# A helical minibinder against an Acinetobacter effector binding domain

The surface covered by this binder consisted of a few beta strands and the loops around them, with aromatic, polar and charged side chains close together. It belonged to a bacterial transcription activator effector binding domain-containing protein from Acinetobacter.

Target sequence: MMTLTQAHTALLERVSQFTGIDQSRILYPQSKQPFTVPASGLWCSVDILASQSLISGIADSPQTRRTSIIQITCYARPNTGLNALNSLVDAWLSHLEYYQIEQLECLNGEVVQDENTDFVMRYIRVPYRIN

Starting 79-residue minibinder: SNGKFLRYADTHGRKPASETRRMLKAAREGDEEAKDQLINYNQQEVIFFQIKLEKKGVSPEEIQREIEEAYEEIERAVQ

A model of the two together, with the target as the first chain:
Amino acid sequence: MMTLTQAHTALLERVSQFTGIDQSRILYPQSKQPFTVPASGLWCSVDILASQSLISGIADSPQTRRTSIIQITCYARPNTGLNALNSLVDAWLSHLEYYQIEQLECLNGEVVQDENTDFVMRYIRVPYRIN
Amino acid sequence: SNGKFLRYADTHGRKPASETRRMLKAAREGDEEAKDQLINYNQQEVIFFQIKLEKKGVSPEEIQREIEEAYEEIERAVQ
């Protein structure tokens, strides 16, 4: 039976195979190398939420403590147009939804929109389970 | 004392300083999940620290040095 740690490794290996954006533009969890946001163009961050983060200030419901989710956040600088950002989101969904390897199964993803003064963001939330 | 990045994060970070201080205590006491989550959170906060430096007109070379120092601050804090 695949362990939780093995599932995390498999998911991050799947992310490393993504070609929709240069890998240098992706901030991985606990990066060993300092990450610098590119001066222009899109970039991403990756989070695995196998249990609700203790740092998360907002839990949408008690059920979020039981959700296993890989989250890709896609970032665009303000006023740079949304076509490329939305195309990148579509590419991530195509790469992650319904991905299967061994006992790991990714499910249908959801996209949540957000923005602040620094970035326009799309949160791609893909649930996964170990069968 | 905290360096530039951790002072920034305590004042301007997306999460309350009380929450991150509780996580830091847990990490120092051996809670590995708390440590990992705090590292991940702070590495994301370095992104916003970079943007602030850019808006101040700080040179790319100095920004890179500040980001490298921020990563060292994060690692040292959770030791």

The binder met this surface with helices 3 and 4. All structures and binding outcomes here were computed, not measured. Each design was made from the best one so far, called the template, and compared with it.

## Helix 3, helix 4 and the long target loop

Where Q50Y was made, the binder's predicted affinity fell sharply. Binder Gln50 had rested against target Thr36 and Val37 and hydrogen-bonded to the Val37 backbone. The variant could not be placed reliably, perhaps because a rigid ring could not reproduce the amide's bond.

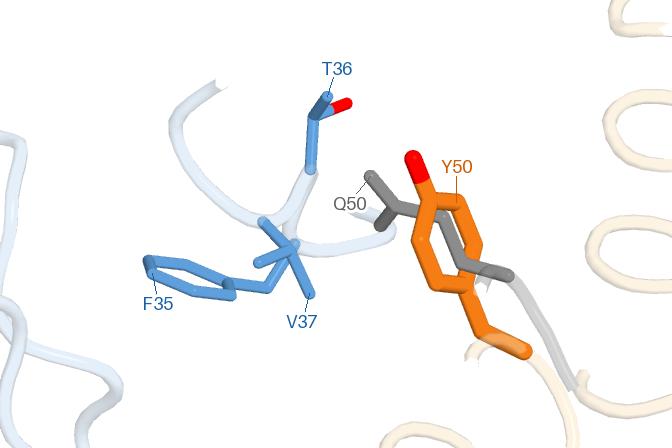
Q50Y beside target Phe35, Thr36 and Val37, with the old side chain gray, the new one orange and target residues blue. The close-ups each come from a single predicted structure, whose polar contacts are dashed; some don't hold up in repeat predictions, and the text doesn't count them.

N40S was evaluated for its effect on binding, and the computed call was neutral. Binder Asn40 had leaned on target Pro29, while serine only grazed Pro29 and Gln30, suggesting that this packing contributed little. The template kept asparagine.

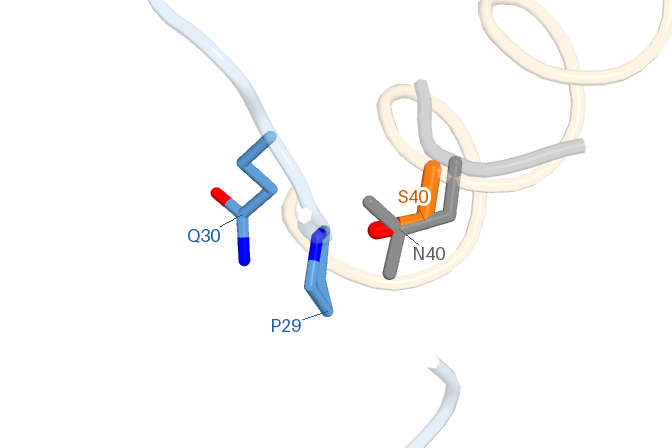
N40S beside target Pro29 and Gln30.

N40E rendered the binder far less potent in the prediction. No dependable pose remained to show whether glutamate preserved the contact with target Pro29. In this template, an added negative charge may have been unwelcome near target Asp47.

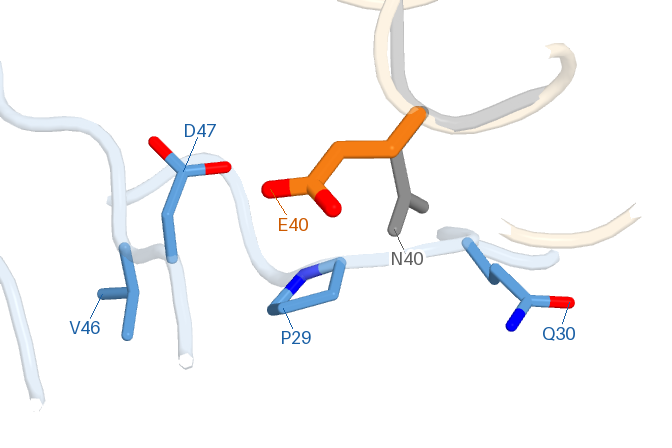
N40E overlaid on the template's pose, near target Pro29, Gln30 and Asp47.

With Y71I, modelled affinity dropped steeply. Binder Tyr71, on helix 4, had lain against target Gln33 and Pro34 and hydrogen-bonded to the Phe35 backbone. Isoleucine offered neither ring nor hydroxyl, a plausible reason why the binder's placement became uncertain.

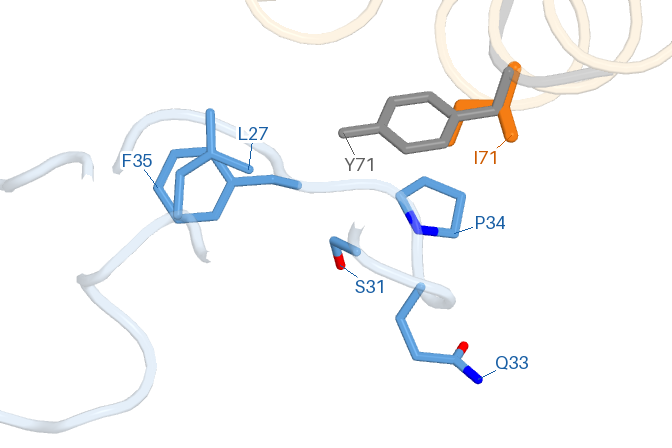
Y71I overlaid on the template's pose, near target Gln33, Pro34 and Phe35.

The predicted call on Q43K was favorable, and this design became the template. Binder Gln43 had touched target Gln30 and hydrogen-bonded to the Ser31 backbone. Lysine kept that bond and reached the target's Tyr28 backbone too, as suits an amine near carbonyls. This apparently outweighed lost packing, including binder Ile39 on target Gln30 and binder Ile67 on target Thr36.

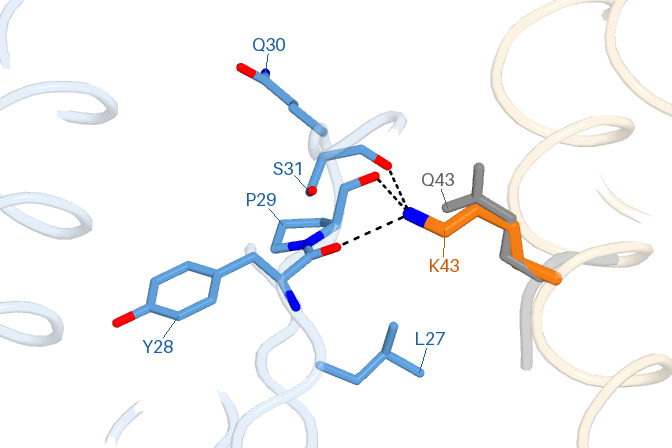
Q43K beside target Tyr28, Gln30 and Ser31.

## The strand face and its charged rim

Together, I47L, F48A and Q50M rendered the binder much less potent by prediction, with no trustworthy pose. Binder Ile47 had nestled against target Phe35, Val37 and Trp43, while binder Phe48 had no consistent partner. Methionine could not donate Gln50's hydrogen bond to the target backbone, but no substitution could be blamed individually.

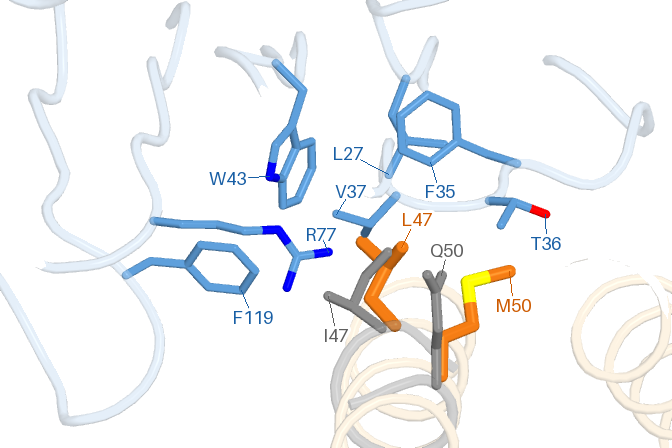
I47L and Q50M overlaid on the template's pose, near target Phe35, Val37 and Trp43.

Where E54Q was made, expected affinity plunged. Binder Glu54 had formed a salt bridge with target Arg77, and the variant found no convincing placement. Because glutamine is nearly the same size but neutral, the lost charge was the likely cause.

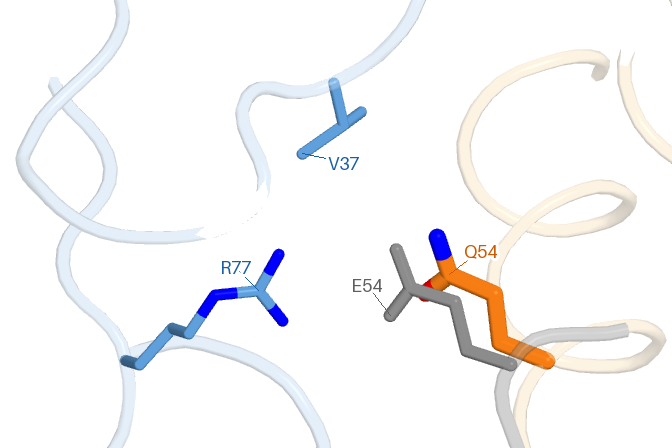
E54Q beside target Val37 and Arg77.

N42Y, Q44K and I47P were evaluated together, and the computed call was favorable, so all three entered the template. Binder Gln44 had only brushed target Asp47, whereas Lys44 lay against it and formed a salt bridge. Binder Pro47 retained contact with target Val37 and Trp43 but not Phe35, and position 42 had no steady partner before or after.

Elsewhere, binder Phe48 settled onto target Asp118 and Phe119, and binder Ile67 regained target Thr36. Binder Lys43 lost its bond to target Tyr28, and binder Gln50 and Glu68 eased off target Thr36 and Pro34, respectively. The new charge pair was an appealing explanation, especially as proline usually strains a helix, but its effect was not isolated.

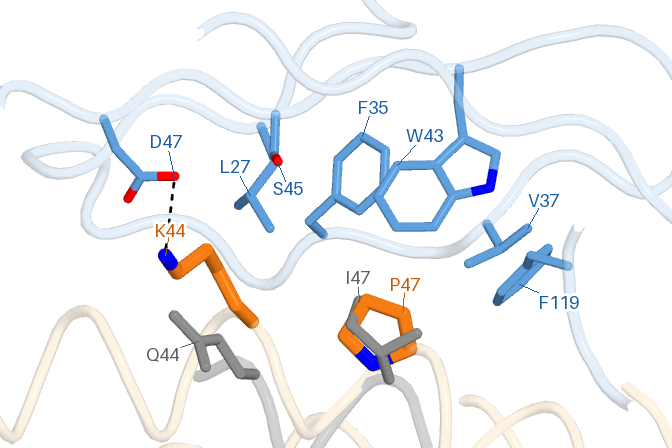
I47P and Q44K beside target Val37, Trp43 and Asp47.

I51Q, Q64S and E68W left the binder less potent in the model. Like the isoleucine before it, binder Gln51 contacted target Asp118 and Phe119, and it added a hydrogen bond to Arg77. Binder Trp68 covered target Pro34 more fully than glutamate had. However, binder Ser64 lacked glutamine's hydrogen bond to target Thr36, and binder Asn40 left target Pro29. These losses may have outweighed the gains.

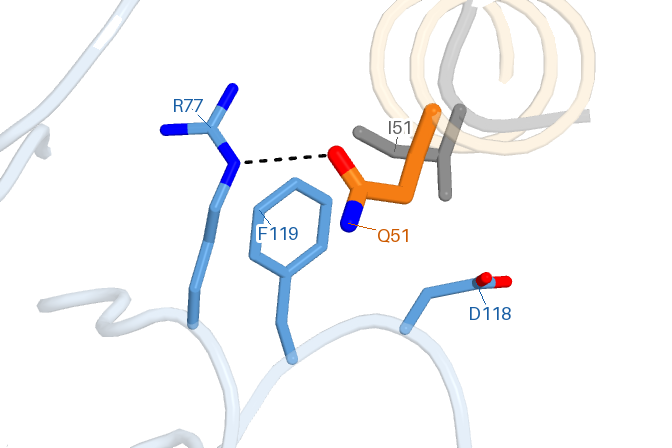
I51Q beside target Arg77, Asp118 and Phe119.

## Along the target loop and neighboring strands

Where R14G, K44F and Y71F were combined, predicted affinity fell a long way. Binder Phe44 touched target Leu27, Ser45 and Asp47 but could not form the salt bridge. Binder Phe71 lay along target Gln33, Pro34 and Phe35 without tyrosine's backbone bond, and binder Gly14 lost arginine's faint contact with target Tyr123. Broader packing seemingly could not replace the polar interactions.

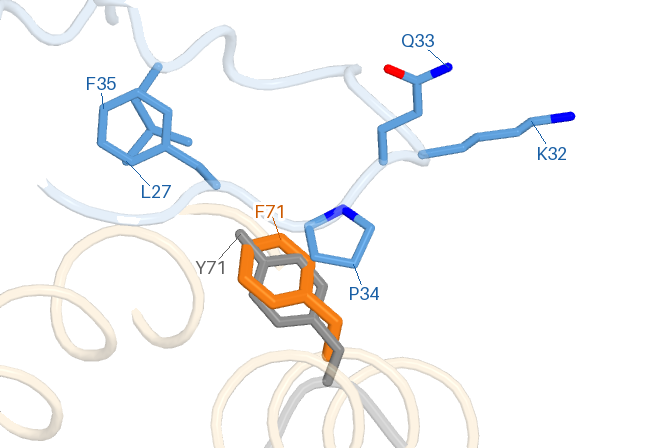
Y71F beside target Gln33, Pro34 and Phe35.

I67E drew a strongly unfavorable prediction. Binder Ile67 had sat against target Thr36, and with glutamate the complex could not be modelled with confidence. Putting a charge into a close, partly nonpolar contact probably carried a desolvation cost.

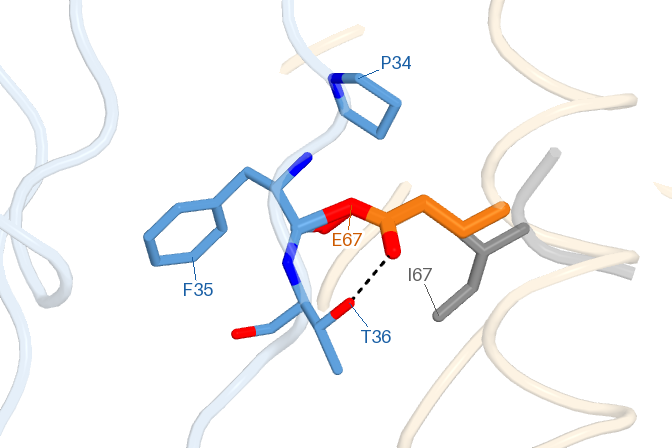
I67E beside target Pro34, Phe35 and Thr36.

N40S, Q50M and I67A rendered the binder far less potent, as computed. Binder Ser40 traded contact with target Pro29 for a hydrogen bond to Asp47, and binder Ala67 touched target Pro34 instead of Thr36. Binder Met50 merely skimmed target Phe35, losing the Val37 backbone bond. That loss was a reasonable suspect, given the earlier replacements of Gln50, though the smaller side chain at 67 may also have mattered.

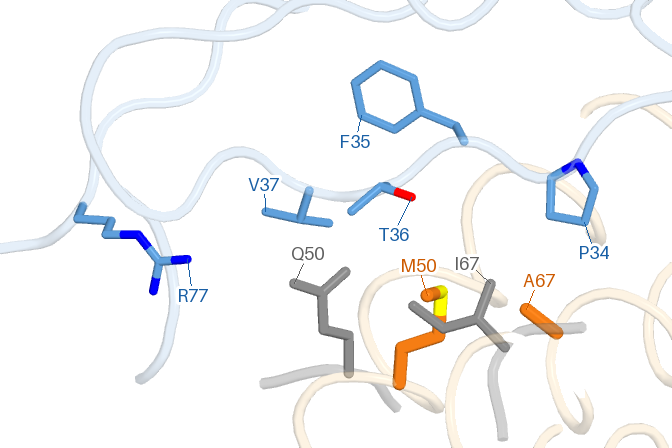
Q50M and I67A beside target Pro34, Phe35, Thr36 and Val37.

When N40E was made on this template, predicted affinity was essentially preserved, and the substitution was not carried forward. Binder Glu40 kept the contact with target Pro29 and hydrogen-bonded to the Gln30 backbone, while binder Lys43 regained target Tyr28. The lysines now at binder positions 43 and 44 may have offset a charge that the starting design had tolerated poorly.

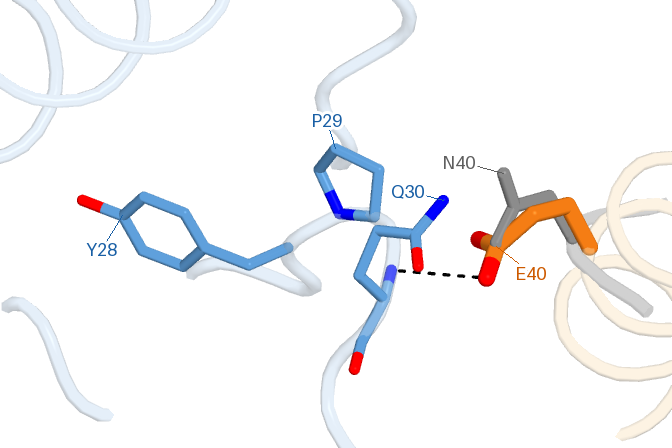
N40E beside target Tyr28, Pro29 and Gln30.

K44S, I67V and Y71M were evaluated as a set, and the modelled call was strongly unfavorable. Binder Val67 still touched target Thr36, but binder Ser44 no longer reached target Asp47. Binder Met71 kept target Pro34 without bonding to the Phe35 backbone, and binder Gln64 lost its bond to target Thr36. Missing polar anchors were again the likeliest explanation.

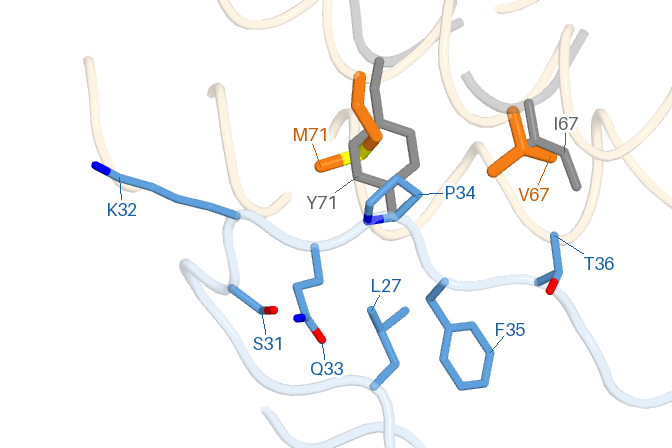
Y71M and I67V beside target Pro34, Phe35 and Thr36.

## The binder's outer loop and helix 3

R14Y rendered the binder less potent in the prediction. Binder Arg14, in a loop, had only glanced off target Tyr123, and its replacement made no lasting contact. The contacts did not explain this decline.

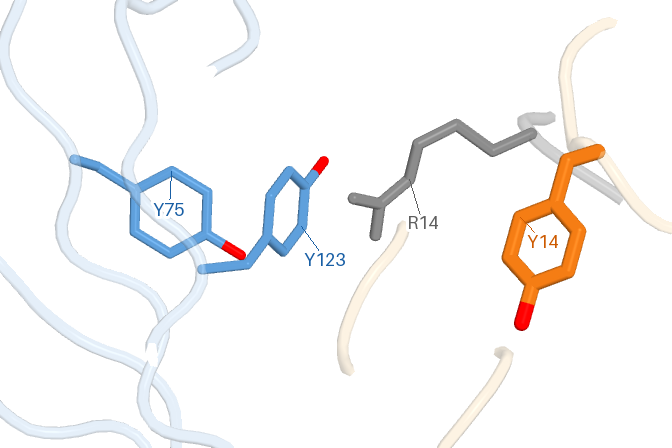
R14Y with target Tyr75 and Tyr123.

Where P47Y was made, computed affinity declined. Binder Tyr47 kept proline's partners, target Val37 and Trp43, and added Leu27, Phe35, Tyr75 and Phe119. Meanwhile, packing was lost between binder Asn40 and target Pro29, and between binder Lys44 and target Asp47. The ring suited this hydrophobic patch chemically, but its bulk may have displaced its neighbors.

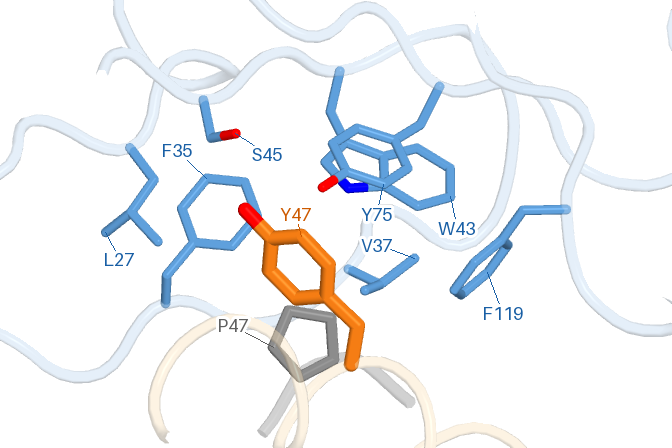
P47Y among target Leu27, Phe35, Val37, Trp43, Tyr75 and Phe119.

For E54H, the predicted call was strongly unfavorable. Histidine lost the salt bridge to target Arg77 and found no other stable partner. Since histidine is mostly uncharged, this agreed with E54Q in pointing to a need for negative charge.

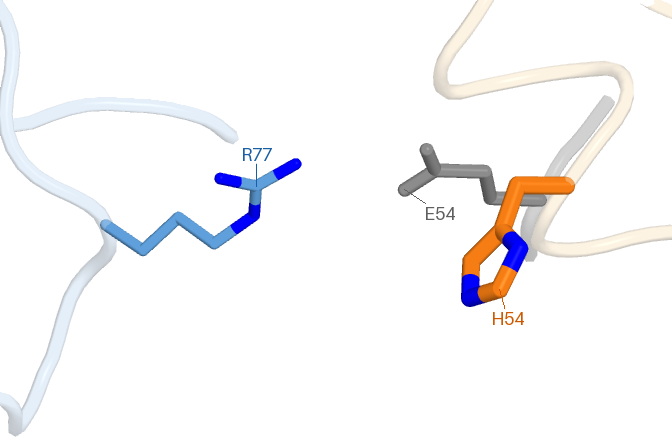
E54H with target Arg77.

R14I, K43R and I67A made the binder much less potent in the model. Binder Arg43 kept lysine's bond to the target Ser31 backbone, and binder Ile14 grazed target Gly57 instead of Tyr123. Binder Ala67 left target Thr36 and scarcely reached Pro34, while binder Phe48 came off target Asp118. Looser packing may have contributed, but the substitutions could not be separated.

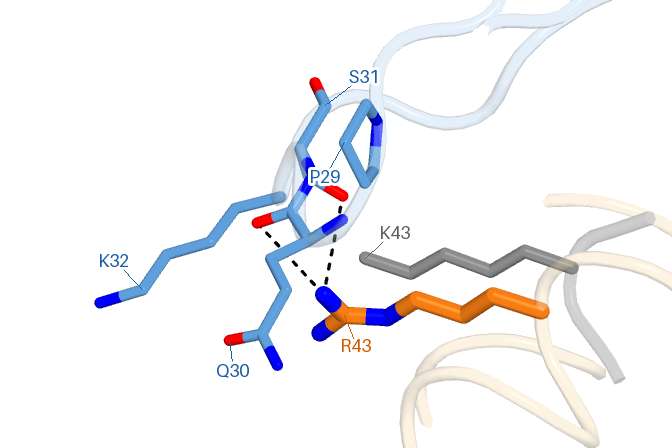
K43R beside target Pro29, Gln30 and Ser31.

Where K43Q was made, predicted affinity climbed, and this reversion became the template. Binder Gln43 kept the bond to the target Ser31 backbone, and both touched Gln30 and bonded to its backbone. Binder Asp36 and Ile39 also returned to target Gln30, the aspartate with a hydrogen bond. Lysine had been preferred earlier, but its bond to target Tyr28 had disappeared when N42Y, Q44K and I47P arrived, so the preference probably depended on its neighbors.

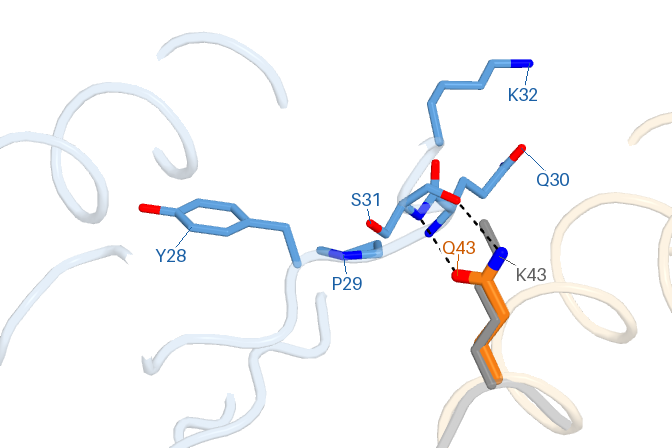
K43Q beside target Tyr28, Gln30 and Ser31.

## The interface as a whole

That last design was the best overall. It differed from the start by N42Y, Q44K and I47P, and was predicted to bind far better, with a confidently modelled interface.

Final sequence: SNGKFLRYADTHGRKPASETRRMLKAAREGDEEAKDQLINYYQKEVPFFQIKLEKKGVSPEEIQREIEEAYEEIERAVQ

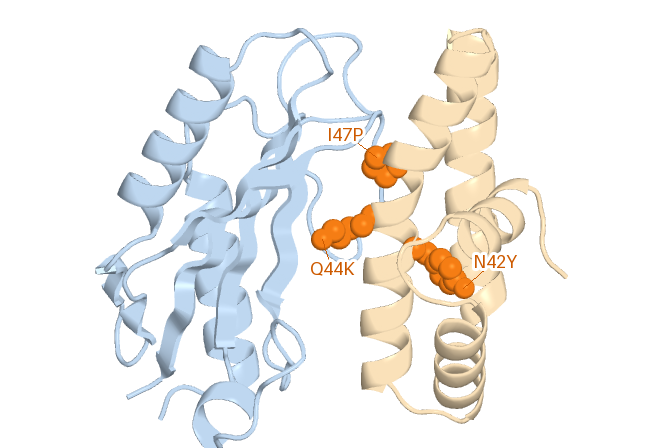
The final complex, with the target pale blue, the binder pale orange and side chains that differ from the start as orange spheres.

The predictions favored a binder that hydrogen-bonded to the target's loop backbone: Gln43 to target Gln30 and Ser31, Gln50 to target Val37, and Tyr71 to target Phe35. They also favored complementary charges, most clearly binder Glu54 opposite target Arg77. Binder Lys44 opposite target Asp47 was supported only by combined substitutions, and the bridge from binder Lys55 to target Asp118 went untested.

Nonpolar side chains completed the preferred interface: a compact residue at binder position 47 against target Val37 and Trp43, binder Phe48 and Ile51 against target Asp118 and Phe119, and binder Ile67 against target Thr36. The predictions argued against neutralizing binder position 54, charging 67, putting a bulky tyrosine at 47, or trading the hydrogen bonds at 50 and 71 for packing. At binder positions 40 and 43, what they favored depended on the surrounding sequence.